The binder covers a largely hydrophobic surface on a transcription activator effector binding protein from Pseudomonadota, where helices and loops flank strands bearing aromatic side chains.

Target sequence: MQIKETPDMWALRLTKRLCIPEVKQAAQECGRIIENAIASADLTPSGPWLFIAQNLPKTGKMPFDWAICRPIERPNGYRGAIELVHLEPIIVASAVHQGSLRTLFTQGYAPLVAEIERSRHVFSGESREVYHDWNGPGAAYQRIEIQFGLSR

The starting design is a 67-residue minibinder with four helices: MEKFTKEEVENFIEMLEFQAKENPYIASYLDRLIRKAKTGKLDPEVRFLLRAFKRVGGGGFLIFFYF

A model of the two together, with the target as the first chain:
């Protein structure tokens, strides 16, 4: 576990209010839209894809606020339809998962949550997944950073 | 020892079942956890995971796909 401030970033962002079963299709669709917007406006990606969630639900039937972001170099004169957002720094508890999706929860999320509880930090309600290395869902190796926002 | 409500255990199982259905790459591992959780006799591994799920919900079970 690492307590850190996230970087100051400019990003293209799409947001949806959806349920967990809808995320797969939404990510594929929104990802293509953002990639097309980057190409059309001749923008320069500056970092990995990230997903941002507010108040992750405990059932697949409860909607939550979800966003997909691609960091870009700050453009001059951007006029595209996709929202350009300034992601300001936040304080997070972070862990980097190196392995397959099979163990993301059991070896990534669960140990991180246990460490946060021991530290007595308070969750803000925001969480992020940063896809540093993504090799497809069945690959033995991914590098995914889990970040929980802290309010103190 | 932390206690879990029936609803909390059922929600955890439901999320595992959804993920096993959506991700054939991890289904066999998740099926093992599902079977353990359904026995009602929660071993230390299942208790640890359920505590994390109770705190953060389905975070680690979301399906994130690149394009």
């Amino acid at each position: 576990m690492q307590i850190k401030e996230t970087p100051d970033m400019w990003a293209l962002r799409l947001t949806k209010r959806l349920c967990i079963p809808e995320v797969k299709q939404a990510a594929q669709e929104c990802g293509r839209i953002i990639e097309n917007a980057i190409a059309s406006a001749d923008l320069t990606p500056s970092g990995p894809w990230l997903f941002i969630a507010q108040n992750l639900p405990k059932t697949g039937k409860m909607p939550f606020d979800w966003a997909i972001c691609r960091p870009i170099e700050r453009p001059n004169g951007y006029r595209g339809a996709i929202e350009l957002v300034h992601l300001e720094p936040i304080i997070v508890a972070s862990a980097v998962h190196q392995g397959s999706l099979r163990t993301l929860f059991t070896q990534g999320y669960a140990p991180l949550v246990a460490e946060i509880e021991r530290s007595r930090h308070v969750f803000s309600g925001e969480s992020r997944e940063v896809y540093h290395d993504w090799n497809g869902p069945g690959a033995a190796y991914q590098r995914i950073e889990i970040q929980f926002g802290l309010s103190r | 020892m932390e206690k879990f409500t029936k609803e909390e255990v059922e929600n955890f199982i439901e999320m595992l079942e959804f993920q096993a259905k959506e991700n054939p790459y991890i289904a066999s591992y998740l099926d093992r956890l599902i079977r353990k959780a359904k026995t009602g006799k929660l071993d230390p591994e299942v208790r640890f995971l359920l505590r994390a799920f109770k705190r953060v919900g389905g975070g680690g079970f979301l399906i994130f796909f690149y394009f």

All structures here are computed, and every verdict on binding comes from a prediction about the interface, not from a measurement. Each mutant is made from the best design so far, the incumbent, and compared with it.

## Three phenylalanines in helix 4

What happens when F61I, F64L and F65I are made together? Predicted binding is about the same. The binder's old rings rest against target residues including F105, F51, Y131 and K24, whereas the aliphatic replacements only graze the target. The contacts do not explain why that costs so little, and the starting design remains the incumbent.

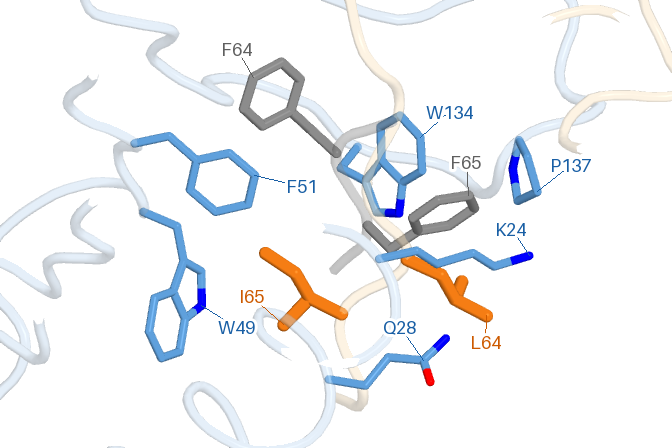
F64L and F65I near target F51, W134 and P137, with the old binder laid onto the new pose, old side chains gray, new ones orange and target residues blue. These views use one predicted model apiece and draw its polar contacts as dashes; the text follows the consensus of the predictions, so the two can differ.

## Positions 53, 60 and 62

How does a mutant carrying F53A, G60Q and L62F fare? It is a poorer predicted binder and is dropped. In the incumbent, F53 lies against target K58, G60 skims target L104, F105 and Y109, and L62 nestles among target I20, L56 and F64. The mutant cannot be placed reliably, so lost packing at 53 and crowding at 60 or 62 are only possible causes.

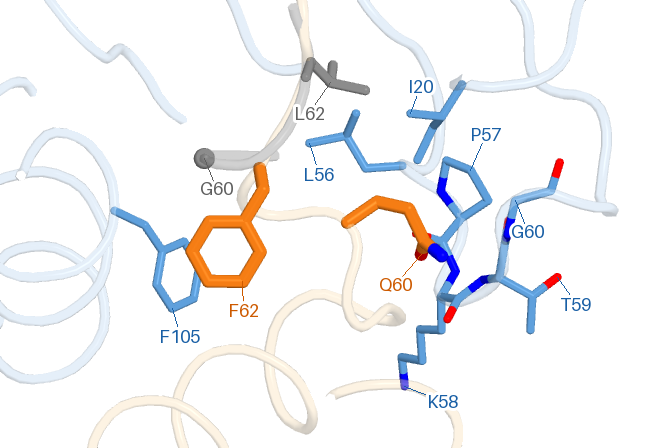
G60Q and L62F laid onto the earlier design's pose, near target I20, L56 and F105.

## The hydroxyl at 66

Does Y66F alter predicted binding? Not appreciably, and it is not kept. The binder's tyrosine only brushes target W134, and phenylalanine brushes target Q28 and W134, suggesting that the hydroxyl does little in this pose. Binder F67 also loses its packing against target F51 and I68 without evident cost.

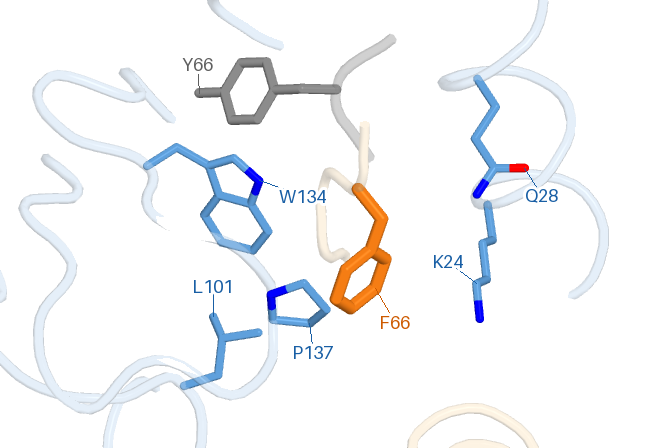
Y66F near target Q28 and W134, with the old binder laid onto the new pose.

## Methionine in helix 1

What does M15I do? Predicted binding holds level, so methionine stays. The shorter, branched isoleucine keeps contact with target T59 but no longer reaches target I20, which binder L62 also leaves. New hydrogen bonds may compensate, running from binder E14 to target T59 and G60, and from the binder's G60 backbone to target Y109.

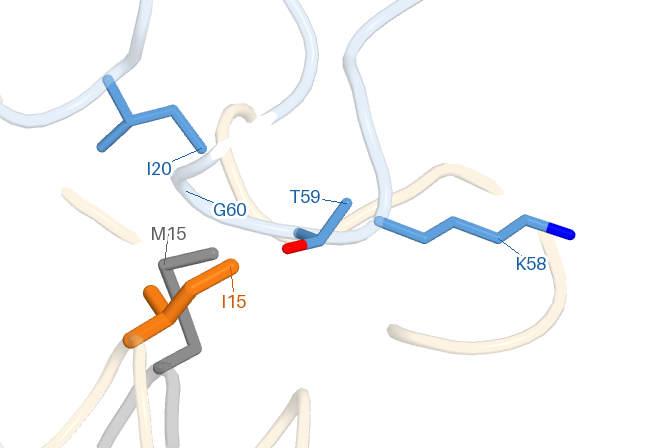
M15I beside target I20 and T59.

## Phenylalanine in helix 3

Is F48L a predicted gain or loss? It is neither, and the incumbent stands. The binder's ring spreads over target A110, P111 and A114, while the smaller leucine covers just A110. Elsewhere, binder I26 picks up target L101, which may offset the reduced coverage.

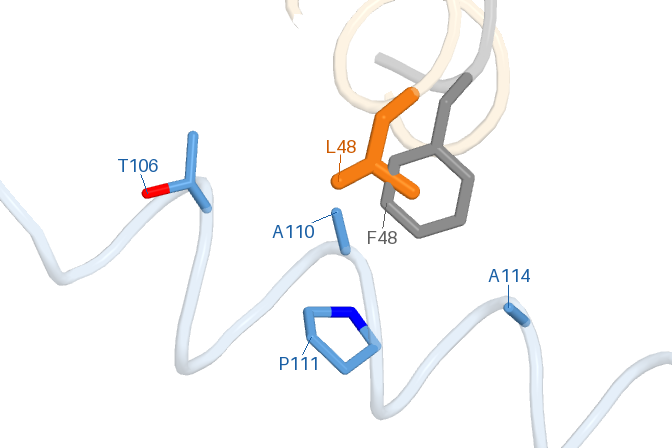
F48L beside target A110, P111 and A114.

## Branching at 62

What follows from moving a side-chain branch with L62I? The mutant is an equivalent predicted binder and is set aside. Isoleucine retains leucine's contact with target I20 but gives up target L56 and F64. A similarly sized hydrophobic residue appears to suffice in this setting.

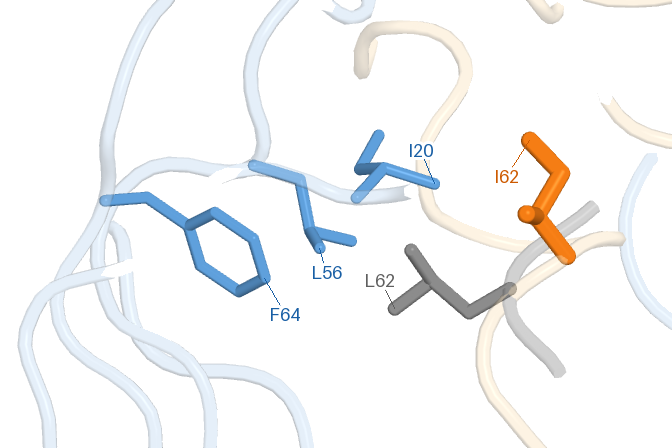
L62I among target I20, L56 and F64.

## Alanine at 59

How does the binder respond to G59A? Predicted binding hardly moves, and glycine is retained. Glycine only skims target L56, Y109 and E129, whereas the added methyl group settles against target I20 and L56. Binder F67 meanwhile leaves target F51 and I68, so the effects may cancel.

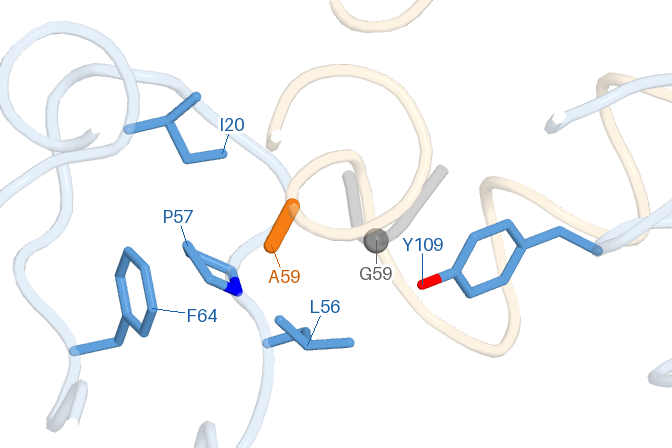
G59A near target I20, L56 and Y109.

## Isoleucine at 59

What about the bulkier G59I? It also ties with the incumbent in predicted binding and is not adopted. Isoleucine reaches target F105, while binder I26 gains target L101 and binder F67 loses target I68. Position 59 seems to have room for hydrophobic side chains without profiting from them.

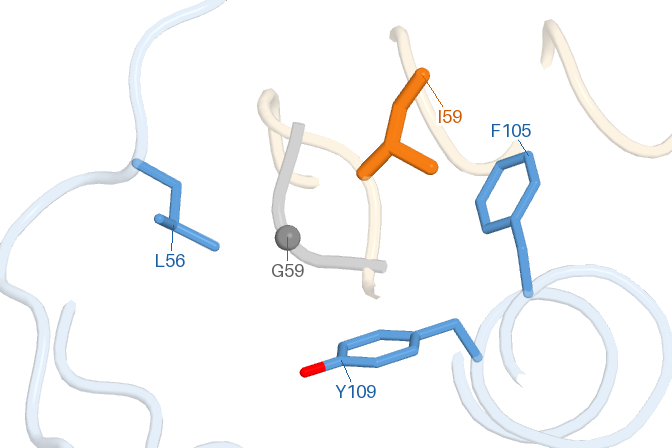
G59I near target L56, F105 and Y109.

## Leucine at 65

Where does F65L leave the design? Its predicted binding is essentially unchanged, so the incumbent stays. Phenylalanine sits against target K24 and P137. Leucine instead meets target W49, F51 and Y131, and its backbone hydrogen-bonds to target Y131 and W134. A richer-looking set of contacts need not bring a predicted gain.

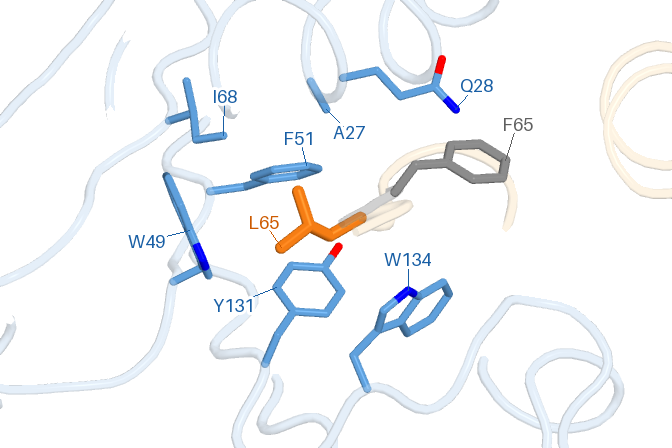
F65L among target W49, F51, Y131 and W134.

## Positions 54, 65 and 67

What results from combining K54G, F65L and F67Y? There is no clear change in predicted binding, and none is carried forward. Binder position 54 keeps its hydrogen bond to target K58, as expected for a bond made by the backbone. Binder L65 meets target F51, Y131 and W134, while Y67 trades phenylalanine's broad patch around target W49 for target W134. The salt bridge from binder R51 to target E117 disappears without a net penalty.

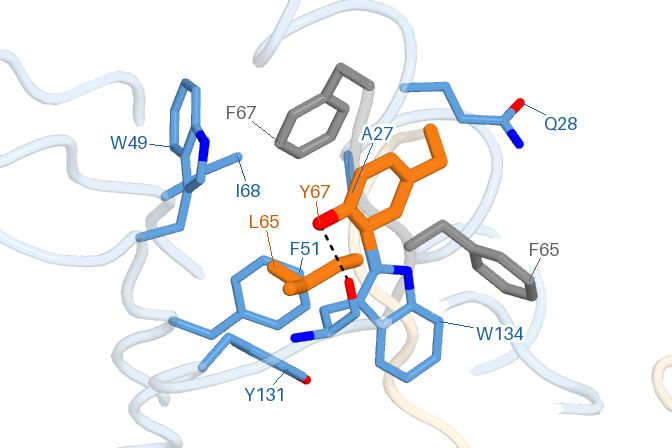
F65L and F67Y near target W49, F51, Y131 and W134.

## Histidine at 63

What is the effect of I63H? It is predicted to improve binding, and this mutant becomes the incumbent. Isoleucine has no consistent partner on the target, whereas histidine lies against target K24. Binder L62 gains target V23, although binder F67 loses target F51. A polar ring may suit the neighbourhood of a lysine better than an unpartnered hydrocarbon does.

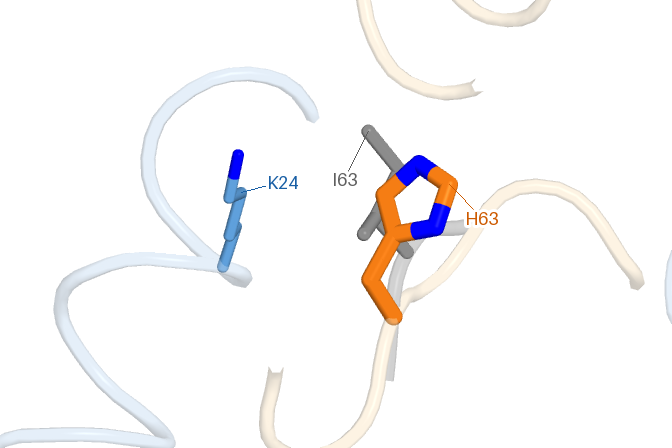
I63H beside target K24.

## Three positions in helix 1

How do F12Y, E14Y and F18E perform together? They bring a predicted loss and are discarded. Binder Y12 lacks phenylalanine's faint contact with target F105, and Y14 leans on target K61. Binder F18 covers target I20 and P21, but glutamate merely grazes P21. Placing a charge by that nonpolar patch is a plausible cause, though no mutant isolates it.

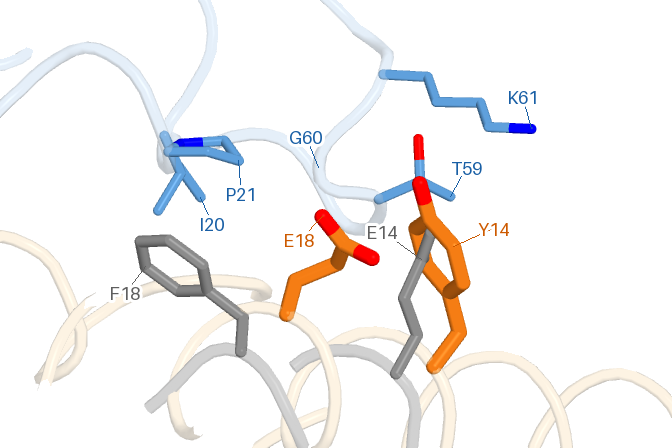
E14Y and F18E near target I20, P21 and K61.

## Threonine at 56

Does the nearly shape-preserving V56T matter? Yes, it is predicted to impair binding, so valine stays. Valine fits against target V113 and F148, while threonine keeps only F148, and binder F18 slips off target I20. Exchanging a methyl for a hydroxyl probably puts a polar group where hydrophobic neighbours cannot satisfy it.

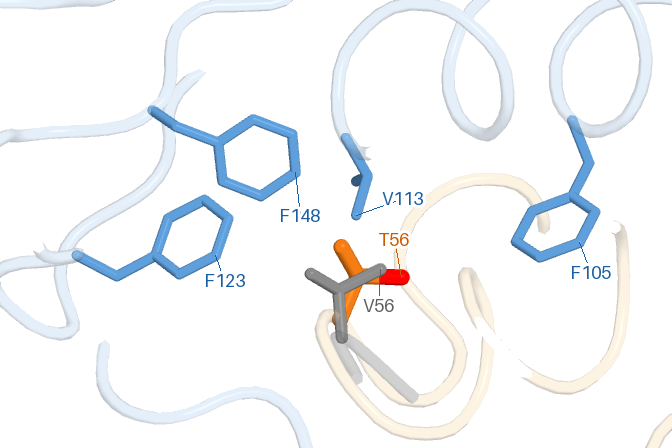
V56T among target V113, F123 and F148.

## Positions 11, 55 and 64

What comes of N11D, R55Y and F64I? The result is a poorer predicted binder, and the incumbent holds. Binder position 11 still touches target T59. Tyrosine at 55 preserves arginine's packing against target V113, E117 and F123 but cannot form its salt bridge. Binder I64 abandons the target's aromatic cluster of W49, F51, Y131 and W134. Either loss could contribute, as could the contacts that shift elsewhere.

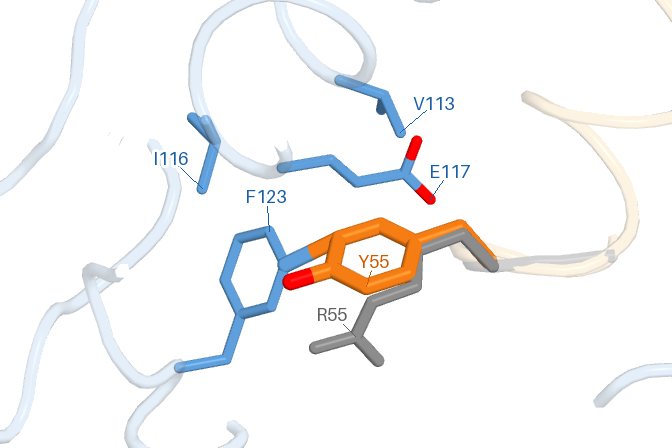
R55Y beside target V113, E117 and F123.

## Positions 55, 61 and 65

How does the combination of R55F, F61M and F65N compare? It yields a large predicted gain and becomes the incumbent, with I63H retained. Binder F55 gives up the salt bridge but still lies against target V113, E117 and F123, and its backbone now hydrogen-bonds to target K58. Binder M61 keeps target F105, and N65 moves from target A27, W49 and W134 to V23 and K24.

The whole pose shifts. Binder E22 and N23 form hydrogen bonds with target K24, and binder Y25 reaches target L101, while binder N11 and M15 leave target T59. Phenylalanine may suit the partly hydrophobic site at 55, and a smaller, polar residue at 65 may permit the new seating, but no single substitution can be credited.

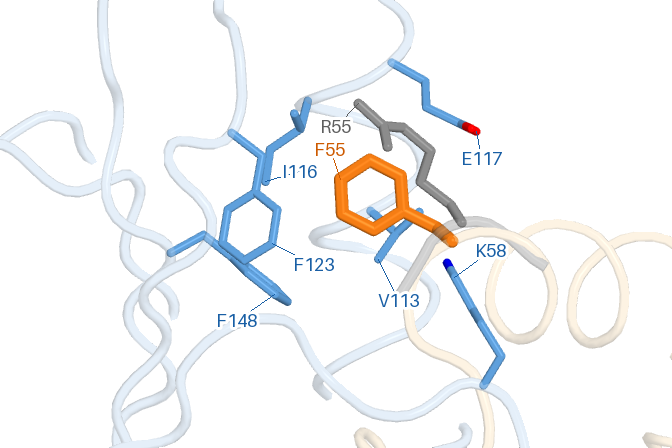
R55F near target K58, V113, E117 and F123.

## Tyrosine at 51

What does R51Y do to this incumbent? It causes a large predicted loss and is rejected. The binder's arginine lies along target E117 and forms a salt bridge with it, which neutral tyrosine cannot do. No dependable pose emerges for the mutant, so the reason is uncertain. The bridge is lost harmlessly in the earlier mutant containing K54G, but may matter more now that binder R55 is gone.

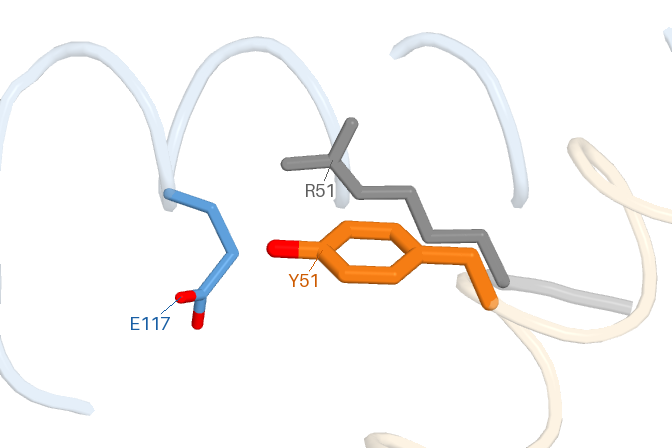
R51Y beside target E117.

## Position 48 revisited

How does F48L fare in the present background? This time the mutant is a far poorer predicted binder, and phenylalanine stays. As before, leucine keeps target A110 and loses P111 and A114, so these contacts alone do not explain the different outcome. The shifted pose may depend more on the ring, and here no new contact appears elsewhere to compensate.

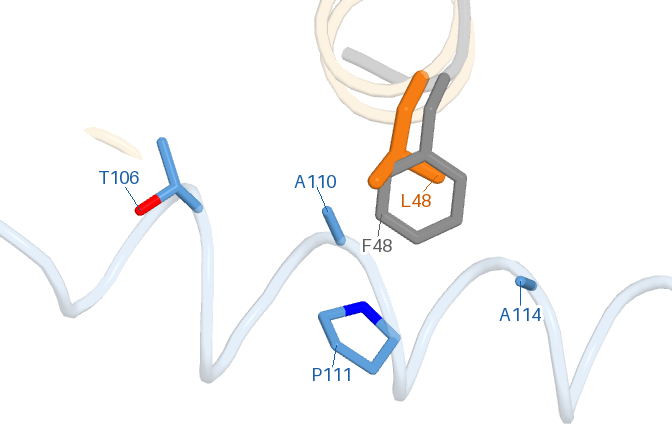
F48L near target A110, P111 and A114.

## What this target wants

The best design carries R55F, F61M, I63H and F65N, and is a far better predicted binder than the start, with a confidently modelled interface.

Final sequence: MEKFTKEEVENFIEMLEFQAKENPYIASYLDRLIRKAKTGKLDPEVRFLLRAFKFVGGGGMLHFNYF

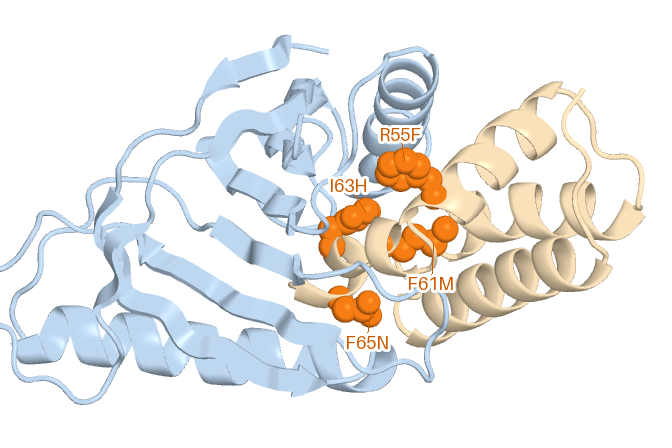
The final complex, with the target pale blue, the binder pale orange and the side chains that differ from the start as orange spheres.

The predictions favor a binder whose helix 3 presents a hydrophobic face with a positive charge alongside. That means phenylalanine at 48 over target A110, P111 and A114, arginine at 51 paired with target E117, and nonpolar valine at 56 against target F148. They also favor histidine at 63 and, as a group, phenylalanine at 55, methionine at 61 and asparagine at 65.

In the final pose, binder H63 sits by target F105 and Y109 and hydrogen-bonds to target E129, while binder Y66 hydrogen-bonds to target W66, so both sites appear suited to rings with polar groups. Hydrophobic binder residues M15, F18 and L62 cover the patch at target I20 and P21.

The predictions disfavor threonine at binder position 56 and, in the final background, tyrosine at 51 or leucine at 48. Glutamate at 18 and added bulk at 60 and 62 are suspect, though tested only in combinations. Hydrophobic swaps in helix 4 mostly leave the starting design's predicted binding unchanged, but a substitution tolerated in one pose can be costly in another.